Scientist: The target is coenzyme F420-dependent NADP oxidoreductase from Actinomycetes, possibly just one domain of it.

Target sequence: MEAALSSVVGIEGKTVLDATNLYGGTKPPAGFASNAEYVRSVTGGPTAKTFNANFASLFDRVPDARVWPSNLWSGDDQAKDVVERLSLDAGYEAIRLGQLTAASIQEGLAGVLFGIAQSGLGEFVYRMAPPEQL

Starting antibody Fv, with heavy (HC) and light (LC) chains each numbered sequentially: VH: QVQLQQPGSELVRPGASVKLSCKASGYTFTNRRMHWVKQRPGQGLEWIGNIAPKDGETNYNEKFKRKATLTVDTSSNTAYMELSSLTSEDSAVYFCTVTKALYWGQGTSVTVSS VL: DVVMTQTPLSLPVSLGDQASISCRSSQSLDTPEALGMFHWYLQKPGQSPKLLIYKVSKRVSGVPDRFSGSGSGTDFTLKISRVEAEDLGVYFCSQGADDQYTFGGGTKLEIK

Modelled complex:
Amino acid sequence: MEAALSSVVGIEGKTVLDATNLYGGTKPPAGFASNAEYVRSVTGGPTAKTFNANFASLFDRVPDARVWPSNLWSGDDQAKDVVERLSLDAGYEAIRLGQLTAASIQEGLAGVLFGIAQSGLGEFVYRMAPPEQL
Amino acid sequence: QVQLQQPGSELVRPGASVKLSCKASGYTFTNRRMHWVKQRPGQGLEWIGNIAPKDGETNYNEKFKRKATLTVDTSSNTAYMELSSLTSEDSAVYFCTVTKALYWGQGTSVTVSS
Amino acid sequence: DVVMTQTPLSLPVSLGDQASISCRSSQSLDTPEALGMFHWYLQKPGQSPKLLIYKVSKRVSGVPDRFSGSGSGTDFTLKISRVEAEDLGVYFCSQGADDQYTFGGGTKLEIK
Repeated sequence: MEAALSSVVGIEGKTVLDATNLYGGTKPPAGFASNAEYVRSVTGGPTAKTFNANFASLFDRVPDARVWPSNLWSGDDQAKDVVERLSLDAGYEAIRLGQLTAASIQEGLAGVLFGIAQSGLGEFVYRMAPPEQL
Repeated sequence: QVQLQQPGSELVRPGASVKLSCKASGYTFTNRRMHWVKQRPGQGLEWIGNIAPKDGETNYNEKFKRKATLTVDTSSNTAYMELSSLTSEDSAVYFCTVTKALYWGQGTSVTVSS
Repeated sequence: DVVMTQTPLSLPVSLGDQASISCRSSQSLDTPEALGMFHWYLQKPGQSPKLLIYKVSKRVSGVPDRFSGSGSGTDFTLKISRVEAEDLGVYFCSQGADDQYTFGGGTKLEIK
């Protein structure tokens, strides 16, 4: 399904969350290592890559889940509070991958998600936690 | 943003019933169980029960099974709690809460007065 | 059936003091499900409980880092490293095993 794309809308200086992925060998715009870095160059404000590495079809089941699934993000430090608030509101624990320069790795996760789902697991949630919190 | 809107107060007579409302916004109402909690003046918090809006399934604290009835109206995104046979022991603030008790309404103060 | 025992019931402090509030559960909270439902709240007079710490140790965005939560098993602690006037009120712990909530009796943090 192509519905993993979401529109990115922002006013210059406002925090922007980019949930887009690189499907089927698609590349970011020329001169950028990731879609998220391109988005920041256009909007000029704090930017994060997030929500791209979870199946949107599961969002309606997550809030009452017995454990907290993880939501990866990469982005500018100033985006942290917005990402954490929106992750919590959706029933996820936000897990930081790195600065916005890590968005290219995070955008590549679509292939991993689809590969795992197609290999017999189906659509899934995941937790990333220290062993004592599993 | 998740919001739960409750009326501020209800004044009721002993022996009557009252139906308290909790109107939800900022999330898909049918996706999250609604919980209700009682707080008497100067006392702690007591869980009353919950309801799944999708199918109306309820769970009750045994203490409240004969006191409270939980329902929902999915067309208005509103959960209800009816308290019956009111006594002075039912004078309290009643909260609704969702999402693993992360979000709370402002509470409705029920006063049972003769 | 889980009982949450909170101590002390009243904690008088001077501004700038450290404060420590204890919550003990009658059953061990050792699973991700149980720990994921263990929270701390602050309630000001006339207000609803406000979430401070969720999942034992996670501060809600906007909560100052002078608040910290810790614990495992049956013993949980909320610490305030330097009490400010805005921190005064009643603190509650909670657990939600099997989607049934129980709460500690509360700790009133107040000026000496």

Colleague: All structures and binding effects here are computational predictions, not experimental measurements.

Scientist: What happens with HC Asn31 to Arg and HC Lys100 to Asn?

Colleague: The design ranks far lower, with no reliable bound structure. In the parent sequence, Asn31 rests against target Asp60, while Lys100, in CDR-H3, lies against target Trp68 and hydrogen-bonds to the backbone of Pro63 and Ala65. Asparagine may be too short to reach that loop, though either substitution could be responsible.

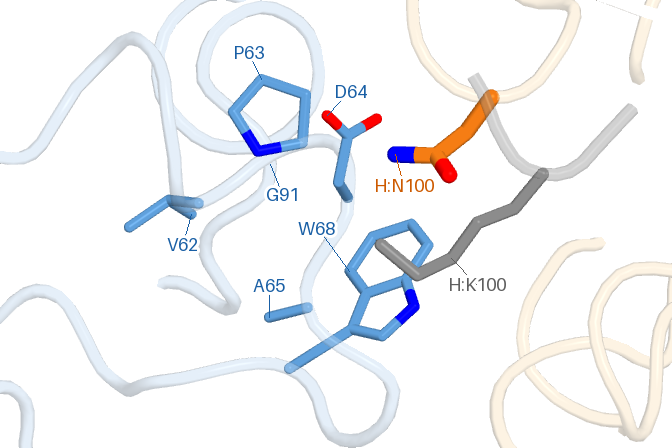
HC Lys100 to Asn near target Pro63, Ala65 and Trp68, with the old side chain gray, the new one orange and target residues blue. Only one of the repeated predictions is pictured each time, with dashes for its possible hydrogen bonds; only those that persist from model to model count as bonds in the text.

Scientist: And HC Thr99 to Val with HC Tyr103 to Phe?

Colleague: The modelled interface deteriorates sharply, leaving the placement uncertain. Thr99 only grazes target Pro63, but Tyr103 contacts and hydrogen-bonds to target Asp89. Both substitutions remove a hydroxyl, and losing the one facing that carboxylate is plausibly costly.

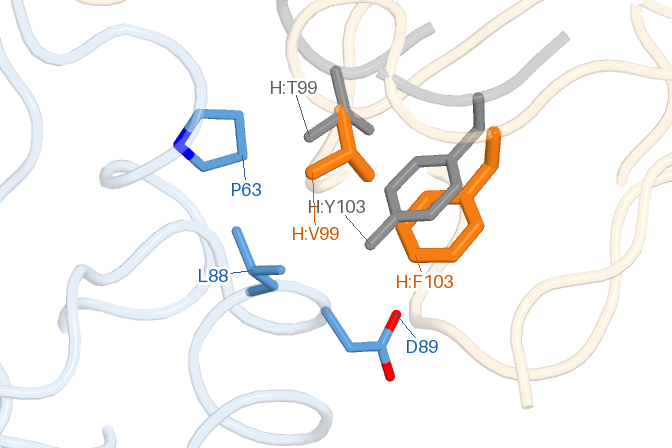
HC Tyr103 to Phe and Thr99 to Val, with target Pro63, Leu88 and Asp89.

Scientist: What about HC Arg32 to His, Thr99 to Ser and Lys100 to Asn?

Colleague: This ranks far lower too, without a dependable complex. Arg32, in CDR-H1, lies against target Pro63 and hydrogen-bonds to the backbone of Asp89. Shortening both it and Lys100 probably withdraws long donors from the target's backbone.

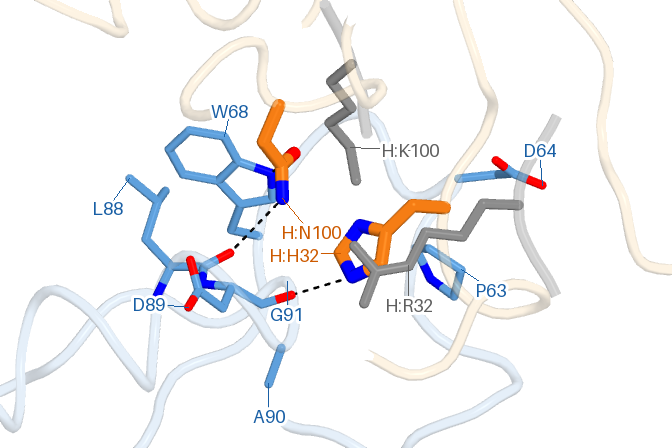
HC Arg32 to His and Lys100 to Asn, with target Pro63, Trp68 and Asp89.

Scientist: Next is HC Leu102 to Ile with LC Tyr54 to Phe.

Colleague: The modelled interaction gets stronger, and this becomes the parent sequence. Both positions, one in CDR-H3 and one in the framework, touch target Trp68 and Leu88 before and after. Different branching or a less polar ring may suit that hydrophobic patch, but the unchanged contacts don't explain the gain.

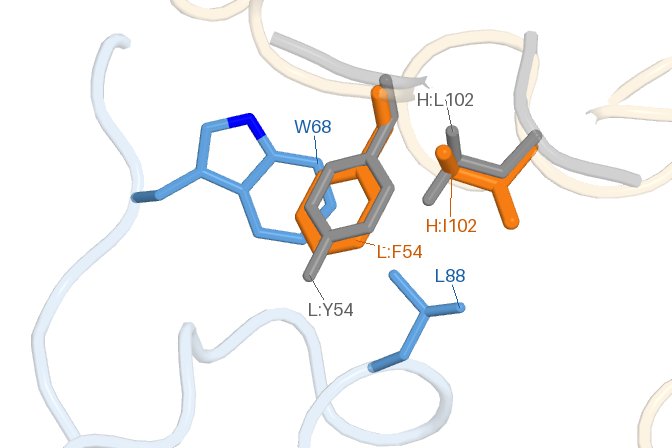
HC Leu102 to Ile and LC Tyr54 to Phe beside target Trp68 and Leu88.

Scientist: How do LC Gly36 to Phe, Lys55 to Arg and Asp98 to Ile fare?

Colleague: They rank lower, so the parent sequence stays. Phe36, in CDR-L1, meets target Val67, Trp68 and Arg127 but loses glycine's backbone hydrogen bond to Trp68. Arg55 keeps the salt bridge to target Glu93 and bonds to Gln133, yet leaves Trp68. Ile98 trades a faint contact with target Arg66 for packing against Asp64, and LC Glu33 loses target Val67. The new contacts apparently don't repay the losses.

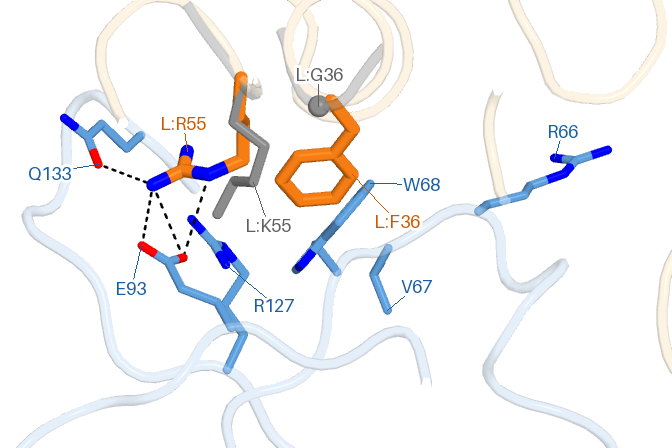
LC Lys55 to Arg and Gly36 to Phe, with target Val67, Trp68, Glu93, Arg127 and Gln133.

Scientist: What of HC Thr99 to Ile with LC Gly36 to Ala?

Colleague: The ranking falls steeply, and no binding arrangement is convincing. Thr99 only brushes target Pro63 and Leu88, while Gly36 bonds through its backbone to Trp68. Alanine can still offer that backbone, so the contacts give no clear cause.

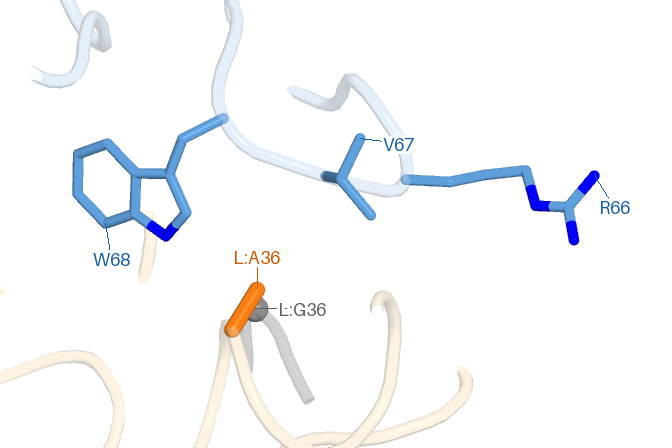
LC Gly36 to Ala near target Arg66, Val67 and Trp68.

Scientist: Suppose we take HC Thr99 to Asp, LC Pro32 to Ser and LC Phe54 to Tyr.

Colleague: The modelled interface deteriorates greatly, and its geometry is unresolved. Serine replaces a nonpolar ring that sits against target Leu134, and aspartate brings charge near Pro63 and Leu88. I suspect those over Tyr54, which the starting design accommodates.

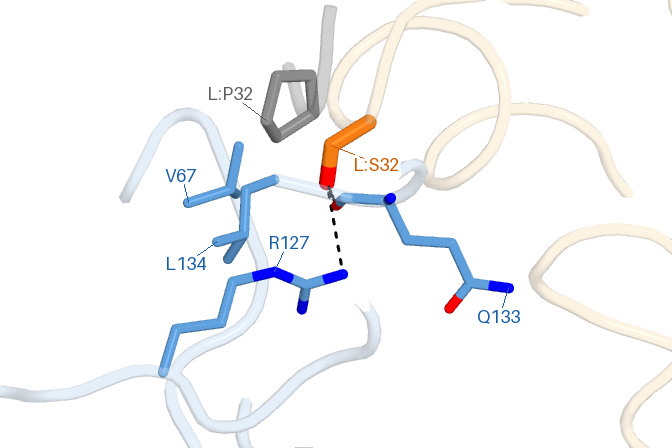
LC Pro32 to Ser near target Val67, Arg127 and Leu134.

Scientist: And HC Arg32 to Glu, with LC Pro32 to Ala and Gly36 to Ser?

Colleague: It ranks much lower, with no trustworthy complex. Glutamate cannot donate arginine's hydrogen bond to the backbone of target Asp89 and may be repelled by its charge. Alanine also offers target Leu134 less surface, while serine's effect beside Trp68 is unclear.

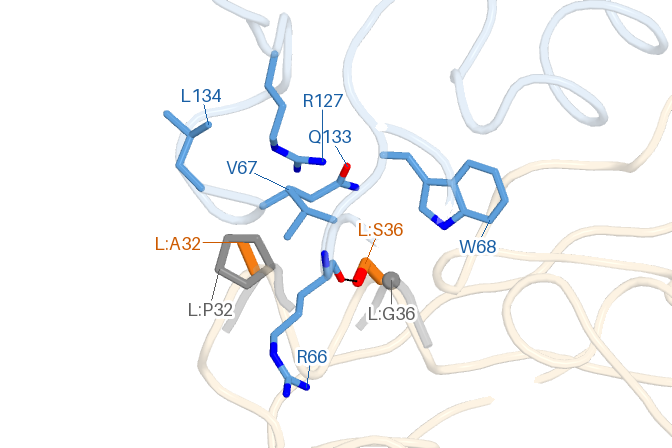
LC Pro32 to Ala and Gly36 to Ser, with target Val67, Trp68 and Leu134.

Scientist: What comes of HC Arg33 to Lys and LC Phe54 to Trp?

Colleague: The modelled interface improves, and both enter the parent sequence. Lys33 keeps the backbone hydrogen bond to target Asp64 and now also rests against it. Trp54 still covers target Trp68 and Leu88, and its larger ring extends to Glu93. Either added contact could underlie the gain.

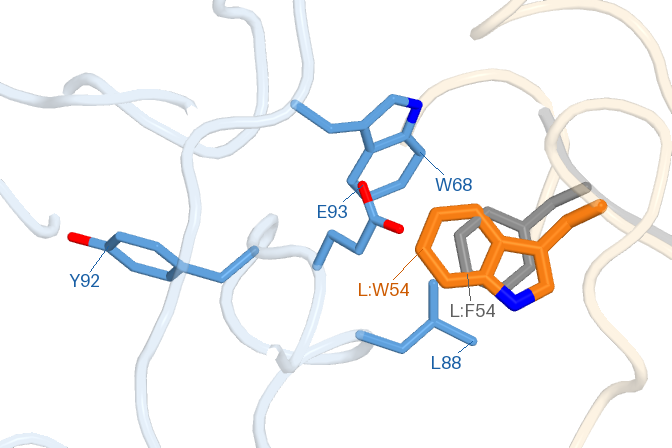
LC Phe54 to Trp with target Trp68, Leu88 and Glu93.

Scientist: How about HC Arg32 to Pro with HC Ile102 to Phe?

Colleague: That ranks far lower, and the antibody finds no credible placement. Proline has no donor for the backbone of target Asp89 and constrains the CDR. Phenylalanine may also crowd target Trp68 and Leu88, where isoleucine fits.

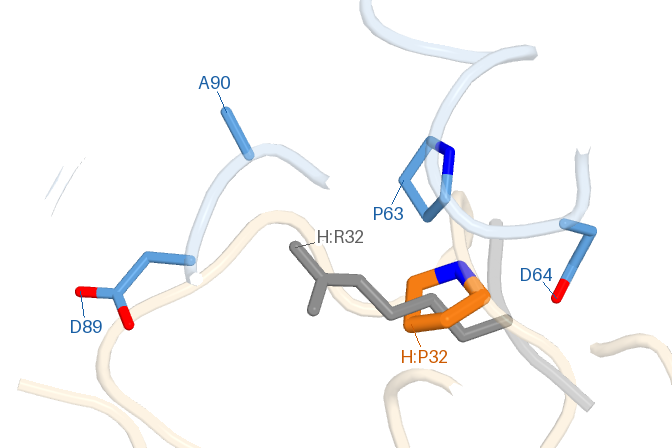
HC Arg32 to Pro near target Pro63 and Asp89.

Scientist: Then HC Ile102 to Leu with LC Lys55 to Leu?

Colleague: The modelled interaction gets weaker. Leu102 retains target Trp68 and Leu88, but Leu55, in CDR-L2, gives up the salt bridge to target Glu93 and only skims its neighbours. Removing the positive charge near target Arg127 apparently doesn't compensate, although undoing Ile102 may also contribute.

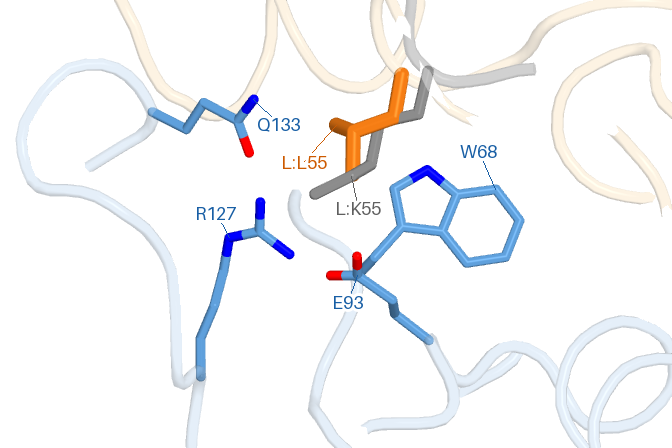
LC Lys55 to Leu with target Trp68, Glu93, Arg127 and Gln133.

Scientist: What happens with HC Lys33 to Arg, HC Lys100 to Arg and LC Trp54 to Tyr?

Colleague: It ranks lower. Arg100 stays against target Trp68, but its backbone partners shift from Ala65 and Val67 to Val62, Ala65 and Gly91. Arg33 keeps its hydrogen bond to target Asp64 but loses the packing, and neither Tyr54 nor LC Lys55 now packs against target Glu93. The looser fit may outweigh arginine's new bonds.

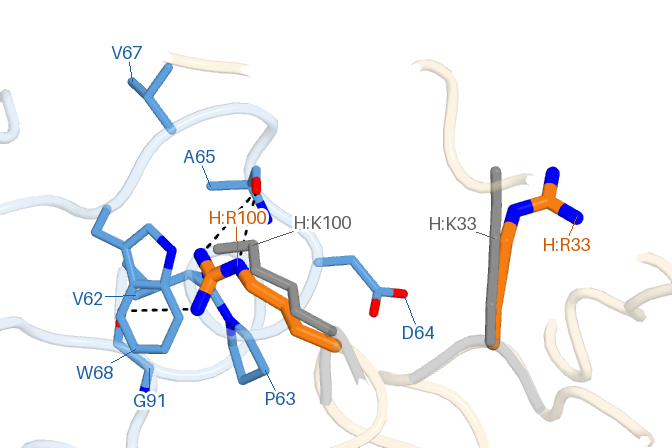
HC Lys100 to Arg and Lys33 to Arg, with target Val62, Asp64, Ala65, Trp68 and Gly91.

Scientist: And HC Asn31 to Asp, Arg32 to Pro and Lys100 to Tyr?

Colleague: The modelled interface deteriorates severely, with no reliable structure to inspect. Proline again removes the donor to target Asp89, and a rigid tyrosine is unlikely to reproduce lysine's bonds to target Ala65 and Val67. The effect of Asp31 beside target Asp60 can't be separated from these.

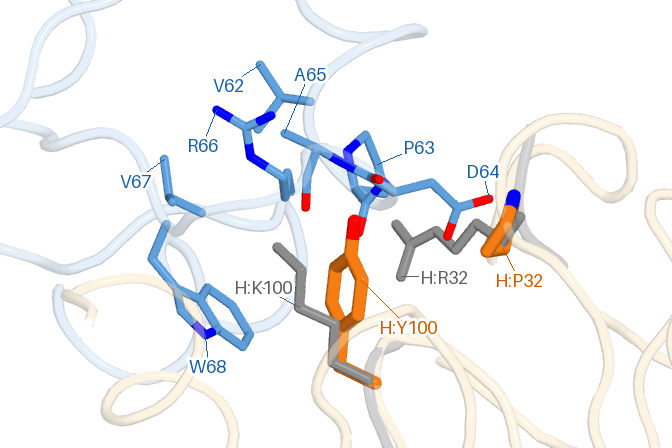
HC Lys100 to Tyr and Arg32 to Pro, laid onto the parent's pose, with target Pro63, Ala65, Val67 and Trp68.

Scientist: What about HC Thr99 to Asp with LC Glu33 to Asp?

Colleague: It ranks far lower, though a bound structure is predicted. Asp33 still touches target Arg66, Asp99 settles against target Pro63 where threonine skimmed Trp68 and Leu88, and LC Ser61 gains target Arg85. These contacts don't explain so large a drop. Every variant replacing Thr99 fares badly, so it may support the shape of CDR-H3, but it never changes alone.

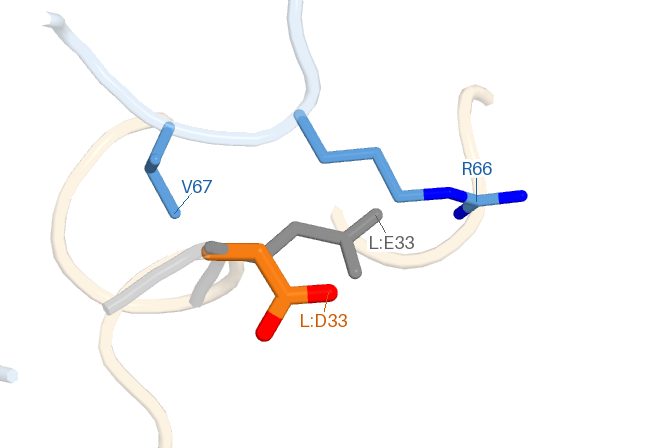
LC Glu33 to Asp beside target Arg66 and Val67.

Scientist: How does HC Lys100 to Arg fare with LC Trp54 to Tyr?

Colleague: The modelled interaction gets weaker. Arg100 again bonds to the backbone of target Val62, Ala65 and Gly91, and LC positions 54 and 55 again lose their packing against target Glu93. HC Lys33 is retained here, so this pair suffices for a decline, though neither member is isolated.

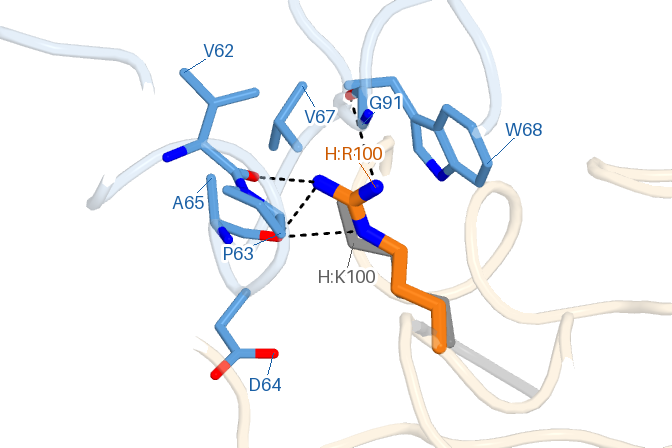
HC Lys100 to Arg with target Val62, Ala65, Val67, Trp68 and Gly91.

Scientist: And HC Asn31 to Asp, with LC Pro32 to Val and Gly36 to Asp?

Colleague: The modelled interface improves, and all three are carried forward. Val32 keeps target Leu134 and adds Val67 and Arg127. Asp36 preserves the backbone hydrogen bond to target Trp68, bonds to that residue's backbone, nestles against it and Val67, and forms a salt bridge with Arg127. That charge pairing, unavailable to Phe, Ala or Ser, may be why aspartate suits the site. HC Lys100 also gains packing against target Ala65 and a bond to the backbone of Gly91. Asp31 still touches target Asp60, now with a like charge, so it may merely be tolerated.

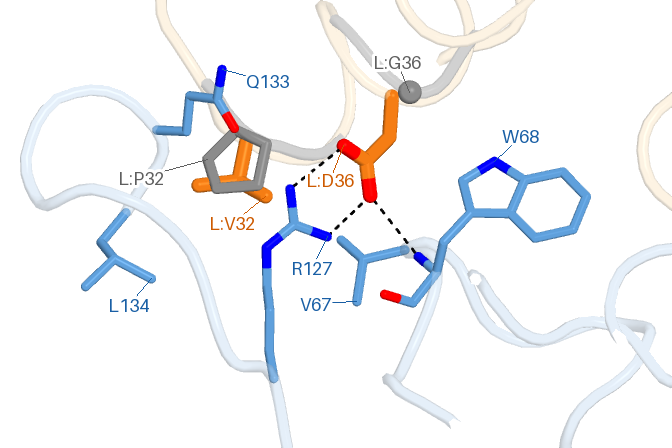
LC Pro32 to Val and Gly36 to Asp, with target Val67, Trp68, Arg127 and Leu134.

Scientist: Which design is best overall?

Colleague: This one, which ranks far higher than the start, with moderate confidence in its predicted interface. Its new residues are HC Asp31, Lys33 and Ile102, and LC Val32, Asp36 and Trp54.

Its sequences are: VH: QVQLQQPGSELVRPGASVKLSCKASGYTFTDRKMHWVKQRPGQGLEWIGNIAPKDGETNYNEKFKRKATLTVDTSSNTAYMELSSLTSEDSAVYFCTVTKAIYWGQGTSVTVSS VL: DVVMTQTPLSLPVSLGDQASISCRSSQSLDTVEALDMFHWYLQKPGQSPKLLIWKVSKRVSGVPDRFSGSGSGTDFTLKISRVEAEDLGVYFCSQGADDQYTFGGGTKLEIK

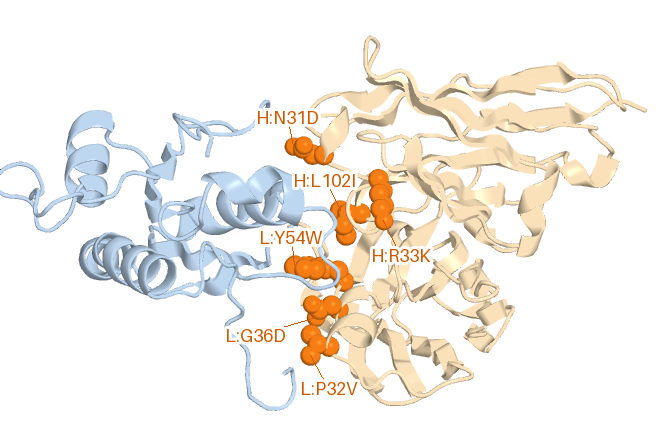
The whole final complex, with the target pale blue, the binder pale orange and side chains that differ from the start as orange spheres.

Scientist: So what does this target want from a binder?

Colleague: The predictions favor hydrophobic cover for target Trp68 and Leu88, from a branched side chain at HC 102 and a large aromatic at LC 54, plus valine at LC 32 against target Val67 and Leu134. They favor long, positive donors reaching the target's backbone: HC Lys100 for the loop around Ala65, and HC Arg32 for Asp89, which also bonds to HC Tyr103. HC Lys33 fits against target Asp64.

Around that centre they favor complementary charges, with LC Asp36 facing target Arg127, LC Glu33 and Asp98 facing Arg66, and LC Lys55 and Lys58 facing Glu93. They disfavor replacing HC Arg32, Thr99 or Lys100, removing the HC Tyr103 hydroxyl or the LC Lys55 charge, and putting Ala or Ser at LC 32 or 36. Every step combines substitutions, so each single preference remains an inference.